Side-chain replacements in a minibinder against an Acidobacteriota kinase

The target is a serine/threonine protein kinase from an Acidobacteriota bacterium, or possibly one domain of it.

Target sequence: MIIDQHKDFEINSANLKLIRAFAREAISAAPELESTKDDLVLALAEAAQNVVKHAYNGNASTDKMRVHIKYDNKVFTMELYDKGTPVVPANIKPRKLDDIKAGGLGTFFIGQIMDEVVFKTNREDWVNHLILIKKY

Starting minibinder: HPGERRVRFRIRVPLEAARLAERFAHAVVEQYAEHFPDARRPGVFDLEVEDDPGRGTSLFTFRVAERHASLGRLVLAELRLIRRDAEAEAAQ

The predicted pose of the binder on its target:
């Protein structure tokens, strides 16, 4: 396991800087990720912003979210866990500017950067669990 | 800065989707810049749109600083999606 680090963050959009810093430090342990590091940090930041927006309706909370970053065997994984409202993944539909302009592009960015996006709900300890995977 | 290397992207979009495509390109830049504020600096991202009614398309040409090449790829991906949707609608 080249990278296996996790950290908990308060549910607050102001903490995106801290989440990005954690990711940059963790990713630095694997030099082969350097050329895509900014992309991975962007995907994580968008995912973290989605937690506040969708699982917590844009509100700060005393809850914590967990970010877990792993890299081994050419597989990079970022996982986000929260205890907010269960989130239903969006269905494929024609997009309208008004529907997505306020950060709705985040899901698009994640899909362009990562190879696989897996979403799970209704876990015992955590309600929402997002897994972002990129193969190297 | 004028000496900075930039990557060029070009794509044609159906004329009827060009204004939507232009707004989405700017929205992509703004969303990206929320995380990378340097992208707002002059000379980092430029977009030119040339309408061609004779072809029924608009030519989007955009240039992005090499250090933000991922922004260019994101804009291109968005415009390709809009083009795909516009072409599918026209075929119905």
């Amino acid at each position: 396991m080249i990278i296996d680090q996790h950290k908990d963050f308060e549910i607050n959009s102001a903490n995106l800087k801290l989440i990005r810093a954690f990711a940059r430090e963790a990713i630095s342990a694997a030099p082969e990720l350097e050329s895509t590091k900014d992309d991975l940090v962007l995907a994580l930041a968008e995912a973290a912003q989605n937690v506040v927006k969708h699982a917590y309706n844009g509100n700060a909370s005393t809850d914590k979210m967990r970010v877990h970053i792993k890299y081994d065997n050419k597989v990079f994984t970022m996982e986000l866990y929260d205890k907010g409202t269960p989130v239903v993944p969006a269905n494929i539909k024609p997009r309208k500017l008004d529907d997505i302009k306020a950060g709705g592009l985040g899901t698009f960015f994640i899909g362009q950067i990562m190879d696989e996006v897996v979403f799970k709900t209704n876990r015992e300890d955590w309600v929402n669990h997002l897994i972002l995977i990129k193969k190297y | 800065h004028p000496g900075e290397r930039r990557v060029r992207f070009r794509i044609r979009v159906p004329l009827e989707a060009a204004r939507l495509a232009e707004r989405f390109a700017h929205a992509v830049v703004e969303q990206y810049a929320e995380h990378f504020p340097d992208a707002r600096r002059p000379g980092v991202f430029d977009l030119e749109v040339e309408d061609d009614p004779g072809r029924g398309t608009s030519l989007f040409t955009f240039r992005v600083a090499e250090r933000h090449a991922s922004l260019g790829r994101l804009v291109l991906a968005e415009l390709r999606l809009i083009r795909r949707d516009a072409e599918a609608e026209a075929a119905q």

None of these binders has been made or assayed, and every structure and outcome described here is a computed prediction.

Trial 1 applies A77F/E78Y to the starting design, and the pair is predicted to be severely damaging. Both positions lie in the binder's second helix. A77 rests against the target's F108 and Q112, whereas the much larger phenylalanine keeps only Q112. E78 forms a salt bridge with the target's R95 and leans on F108; tyrosine gives up the bridge and spreads across L97, I100, L105 and F108. Binder L81 and I82 also reach the target, while binder F24 loses I100. The added hydrophobic contact does not explain the result, and this trial alone cannot say which replacement is responsible. The starting design remains the current lead.

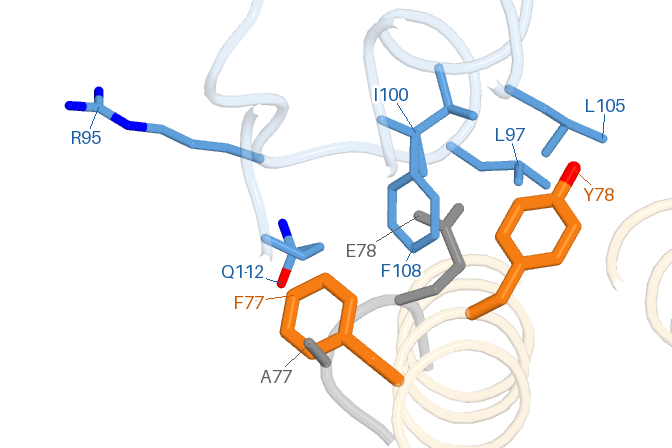
A77F/E78Y, with old side chains in gray, new ones in orange, and target residues R95, L97, I100, L105, F108 and Q112 in blue. The close-ups each come from a single predicted structure, whose polar contacts are dashed; some don't hold up in repeat predictions, and the text doesn't count them.

In trial 2, H35I/L81S is predicted to be tolerated, with no real gain or loss. H35, in the first helix, lies against the target's L42, A45 and E46 and hydrogen-bonds to E46. Isoleucine keeps the nonpolar contacts with L42 and A45 but cannot make the bond. In the second helix, L81 only grazes the target's R95, as does the serine, and elsewhere binder F24 picks up L105. The bond from position 35 therefore seems dispensable, at least in this combination. Neither replacement is kept.

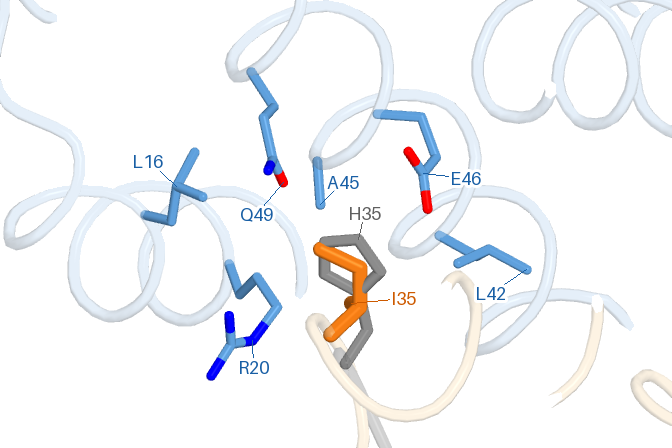
H35I beside target residues R20, L42, A45 and E46.

Trial 3 tests F24T/H35R, both in the first helix, and the predicted effect is very damaging. In the current lead, F24 sits against the target's R95 and I100, and H35 against L42, A45 and E46. The altered binder cannot be placed reliably on the target, so there are no new contacts to read. Threonine removes most of a hydrophobic side chain, and arginine brings a long, positively charged one close to the target's own R20. Either might be the trouble, and both are dropped.

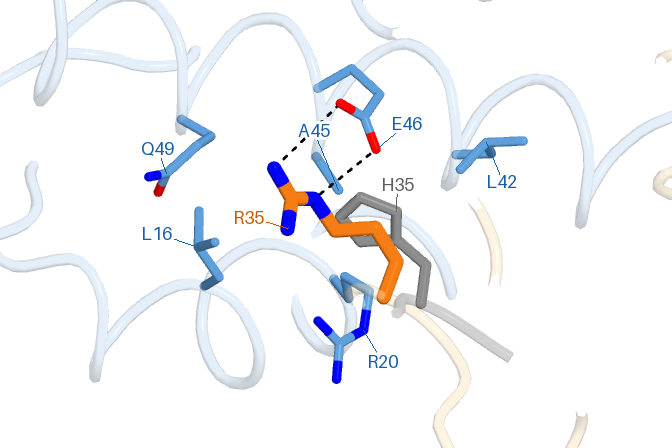
H35R with target residues R20, L42, A45 and E46.

Trial 4 changes the same positions to give F24M/H35N, which is predicted to be advantageous. Methionine exchanges the phenylalanine's contacts with the target's R95 and I100 for one with L105, and binder R23 now reaches I100. Asparagine keeps L42 and the hydrogen bond to E46, lets go of A45, and adds a bond to the target's R20. An amide can donate to a carboxylate while accepting from an arginine, which suits this spot, and a flexible methionine may settle more easily than a ring among the target's aliphatic side chains. The credit cannot be divided between them, and both enter the current lead.

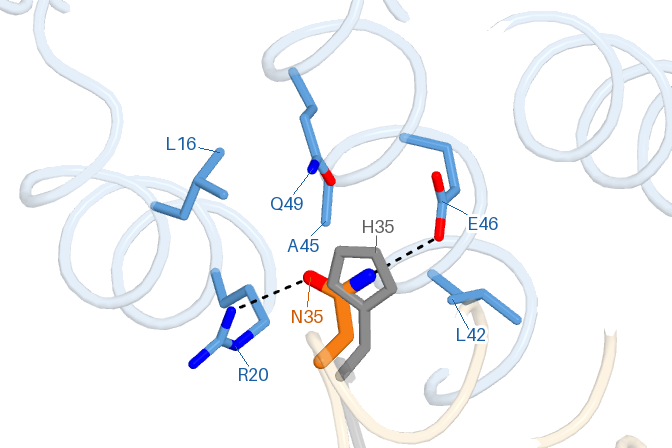
H35N and the surrounding target residues, including R20, L42, A45 and E46.

E34R, in trial 5, is predicted to be neutral. E34 in the first helix just brushes the target's Q49, and arginine finds no lasting partner. Binder R23 also loses its contact with I100. Since a full charge reversal makes so little difference, position 34 probably lies outside the working interface. The glutamate stays.

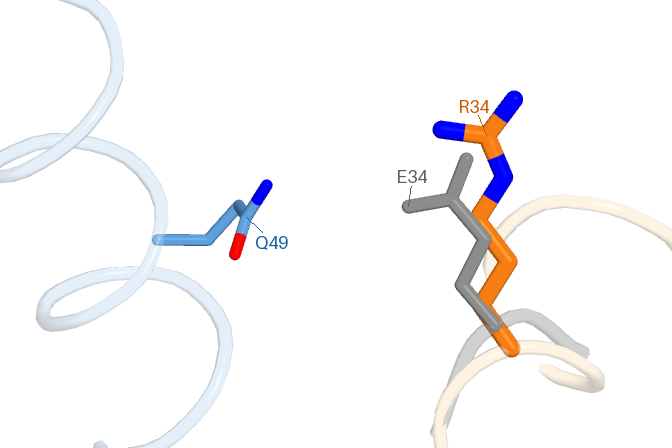
E34R near the target's Q49.

Trial 6 introduces I82Q, a replacement predicted to be tolerated without benefit. I82 in the second helix has no steady hold on the target in the current lead, and glutamine comes only to the edge of L97. Binder R23 again leaves I100. With little contact to lose or gain, the switch to a polar side chain apparently matters little here, and it is not carried forward.

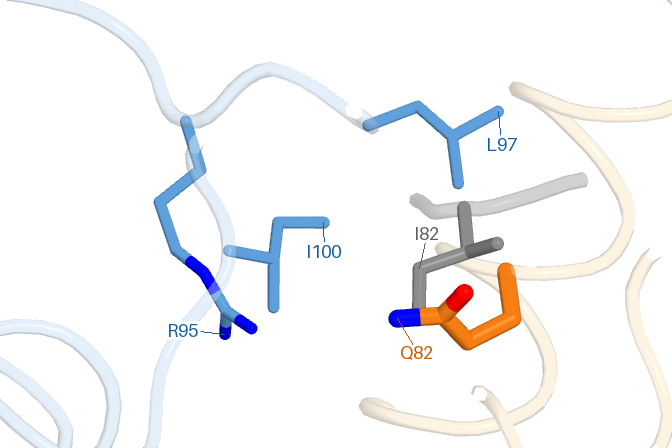
I82Q alongside target residues R95, L97 and I100.

For trial 7 the replacement is A27V, and it is predicted to be damaging. A27 in the first helix makes only glancing contact with the target's L105, while valine presses against both L105 and K101. The contact between binder R23 and I100 goes too, but the previous two trials lost it at no apparent cost. More likely the branched valine crowds a place where the helix passes close to the target, so extra contact need not mean a better fit. Alanine is retained.

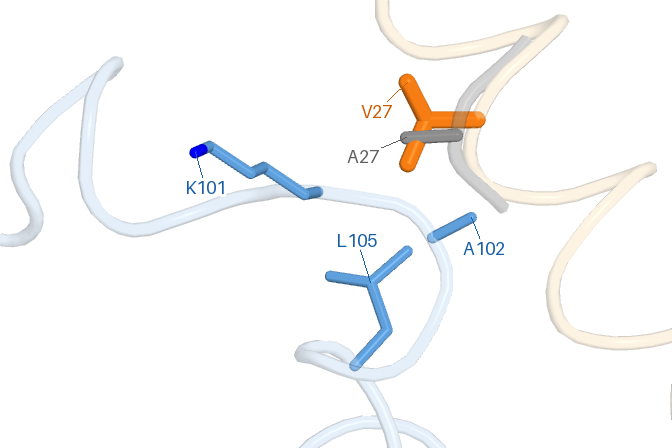
A27V facing target residues K101, A102 and L105.

Trial 8 makes E78Y by itself, and the prediction is that it is advantageous. The glutamate's salt bridge to the target's R95 disappears, and the tyrosine ring covers L97, I100 and L105 as well as the original partner, F108. Binder L81 gains I100 and I82 gains L97, while R23 loses I100 and A77 loses F108. Covering this hydrophobic patch seems to be worth more than an ion pair that must compete with water. The result also casts suspicion on A77F in trial 1, although the binder has since changed at positions 24 and 35. Y78 joins the current lead.

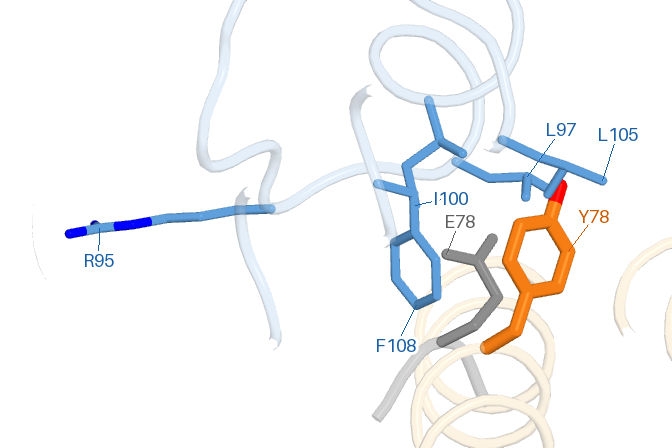
E78Y among target residues R95, L97, I100, L105 and F108.

With N35L/L74I, trial 9 is predicted to be strongly damaging. Leucine at 35 touches the target's A45 and E46, but loses the asparagine's hydrogen bonds to R20 and E46 and its contact with L42. In the second helix, L74 lies against the target's F109 and Q112, whereas isoleucine meets F108 and F109. The first helix also loosens: M24 and V28 both lose L105, and Q31 no longer nestles against E46. That suggests a shift in how the binder sits. Lost hydrogen bonds may not be the whole story, since isoleucine was tolerated at 35 in trial 2, and the two replacements cannot be separated. The current lead stands.

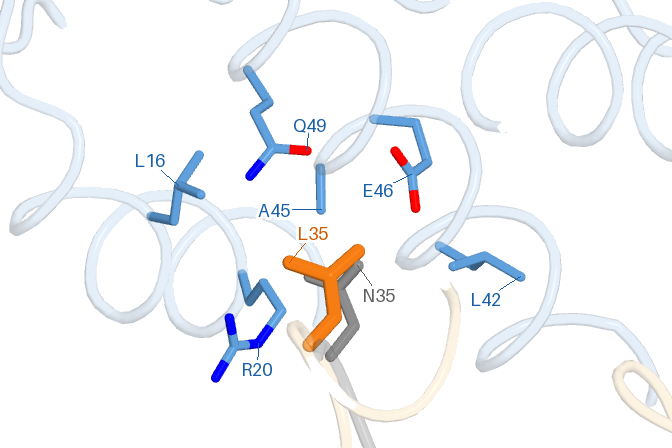
N35L next to target residues R20, L42, A45 and E46.

Trial 10 brings in D85L, which is predicted to be advantageous. D85, toward the end of the second helix, touches only the target's L97, a poor partner for a carboxylate. Leucine fits along the target loop, contacting P94, R95, K96, L97 and I100. Across in the first helix, binder L20 gains I100 and M24 gains both I100 and K101. In exchange, binder R73 loses its salt bridge to D39, Y78 loses L97, and L81 loses I100. The likely benefit is that a nonpolar side chain lets this largely hydrophobic stretch of loop lie against both helices. L85 becomes part of the current lead.

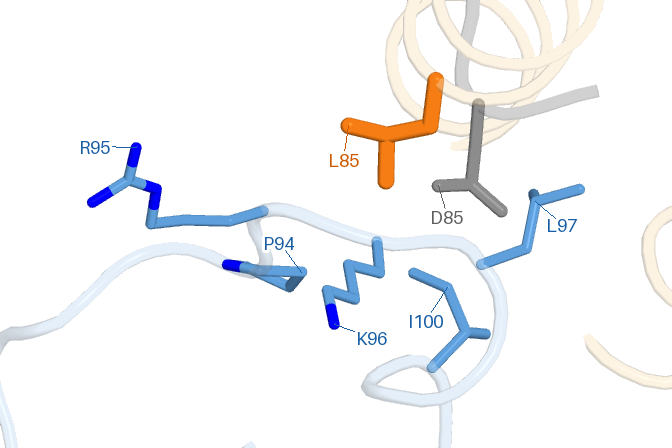
D85L with target residues P94, R95, K96, L97 and I100.

L81I is predicted to be tolerated in trial 11, leaving the design about where it was. L81 now touches the target's P94, and isoleucine contacts F108 instead, while binder A77 comes away from F108 and Q112. This looks like an even trade and, together with the serine in trial 2, suggests that position 81 is undemanding. Leucine stays.

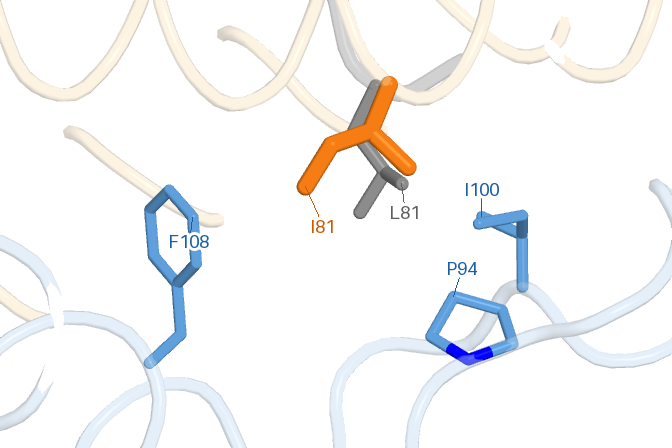
L81I amid target residues P94, I100 and F108.

In trial 12, Y78F has an essentially neutral predicted effect. Phenylalanine meets the same target residues as tyrosine, namely I100, L105 and F108, and binder E89 adds a contact with K96. Removing the hydroxyl costs nothing apparent, so the value of this position probably lies in the ring. The current lead keeps its tyrosine.

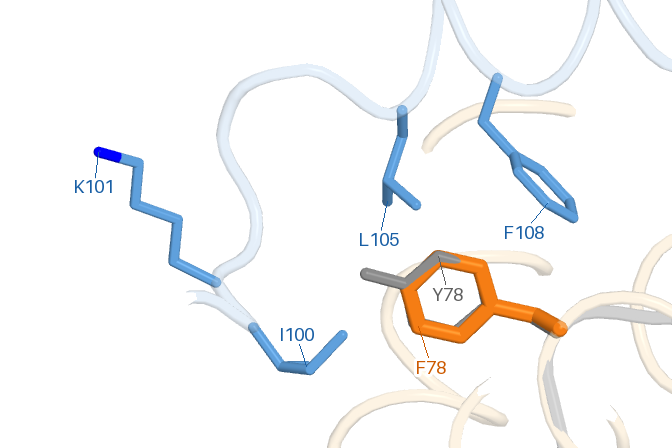
Y78F against target residues I100, L105 and F108.

Trial 13 tries L74P, and a heavily damaging effect is predicted. Leucine spans the target's F109 and Q112, but proline reaches only F109. The first helix adjusts as well: binder Q31 meets G106, E34 hydrogen-bonds to Q49, and N35 gains a backbone-mediated bond to R20 while losing L42. Proline lacks the amide hydrogen that a helix needs and may distort the second helix. Both replacements tried at 74 also lose Q112, which hints that leucine's shape and reach matter. It is left in place.

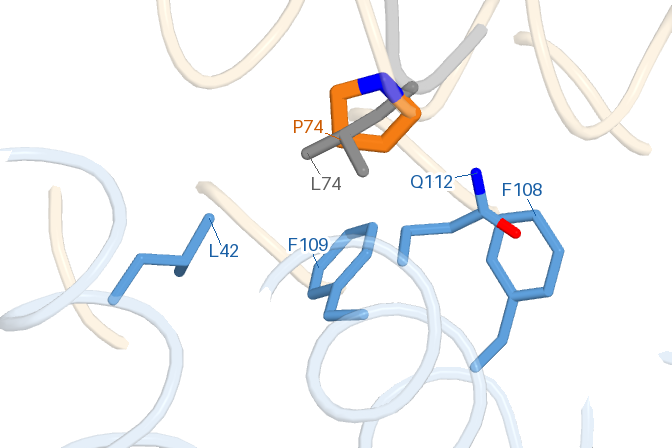
L74P beside target residues L42, F108, F109 and Q112.

Trial 14, A27P, is predicted to be tolerated. Alanine skims the target's L105, and proline skims both L105 and A102. Elsewhere, binder Q31 gains G106, L81 regains I100, and R73 recovers its salt bridge to D39, with no net benefit. Unlike valine, proline does not press into the target, which fits the idea that clearance matters at 27. The contacts do not explain why the helix accepts a proline here. The replacement is not adopted.

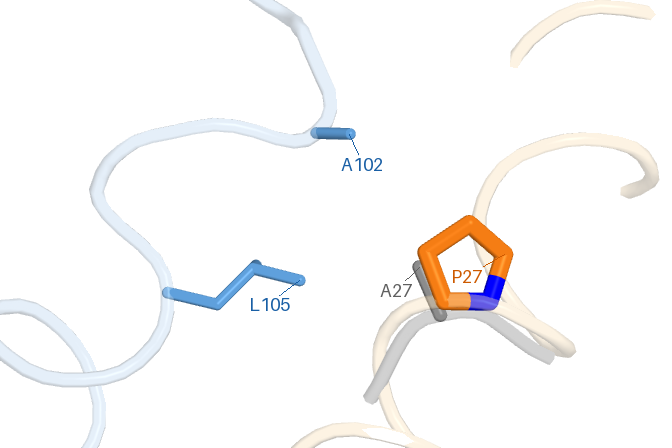
A27P near target residues A102 and L105.

In trial 15, the pair L20M/E89Q is predicted to be neutral overall. Methionine in the binder's first helix preserves the leucine's contacts with the target's L97 and I100. E89, near the end of the second helix, lies against L97 and hydrogen-bonds to its backbone, whereas glutamine has only a slight touch on K96 and L97. The salt bridge from binder R73 to D39 returns. Either the backbone bond is worth little or the other changes offset its loss. The current lead is unchanged.

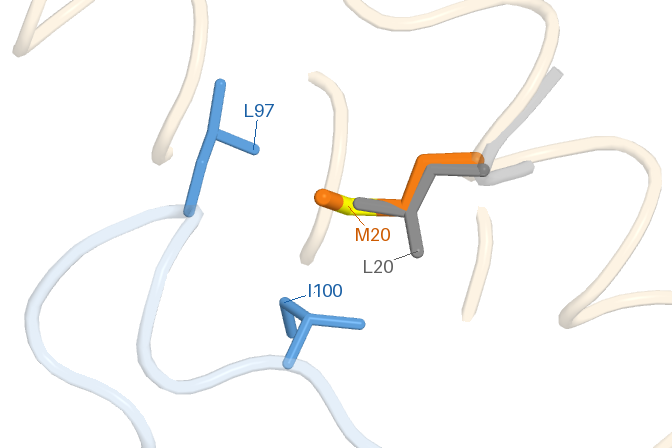
L20M with the target's L97 and I100.

Trial 16 takes these positions to L20W/E89W, which is predicted to be highly damaging. Tryptophan at 20 keeps the target's L97 and I100 and adds a hydrogen bond to the I100 backbone. Tryptophan at 89 abandons L97, bond included, for K96. Binder M24 loses I100, L85 loses R95, and L81 moves from P94 to F108. Since trial 15 gave up the same L97 bond harmlessly, bulk that disturbs the fit around the loop is the more plausible cause, though neither tryptophan can be singled out. Both are discarded.

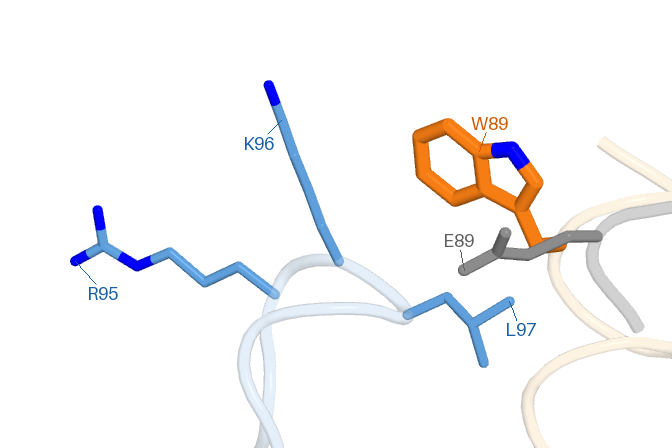
E89W alongside target residues R95, K96 and L97.

The best design overall is the one from trial 10, carrying F24M/H35N/E78Y/D85L. It is predicted to be far better than the start, and its interface is modelled with confidence.

Final minibinder: HPGERRVRFRIRVPLEAARLAERMAHAVVEQYAENFPDARRPGVFDLEVEDDPGRGTSLFTFRVAERHASLGRLVLAYLRLIRRLAEAEAAQ

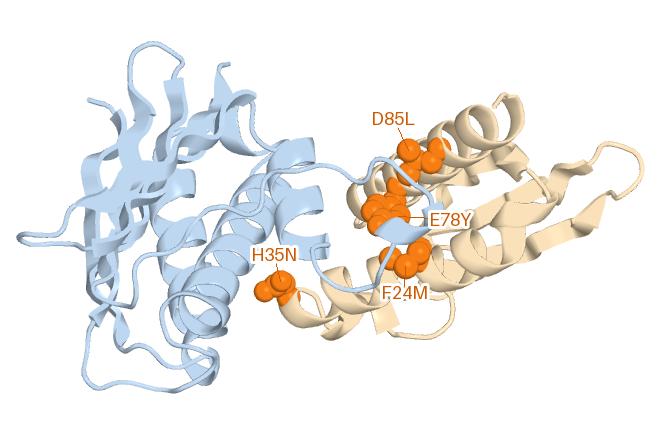
The final complex, with the target in pale blue, the binder in pale orange, and side chains that differ from the start as orange spheres.

For this target, the predictions favor nonpolar coverage of the loop around L97 and I100 and the adjoining helical surface of L105, F108 and F109. On the binder, that means leucine at 85, an aromatic ring at 78 and leucine at 74, supported by methionine at 24 and leucine or methionine at 20. Binder V28 and Y32 cover F109, and Q31 and S70 hydrogen-bond to the target's E46 and D39, although none of these four was varied. Asparagine at 35 bridges the target's R20 and E46, but its predicted advantage is seen only together with M24. Positions 34, 81 and 82 appear forgiving, and the salt bridges to R95 and D39 appear expendable.

The predictions argue against acidic side chains at 78 and 85, valine at 27 and proline at 74. Added bulk at 77 is suspect, and the combinations F24T/H35R, N35L/L74I and L20W/E89W are best avoided.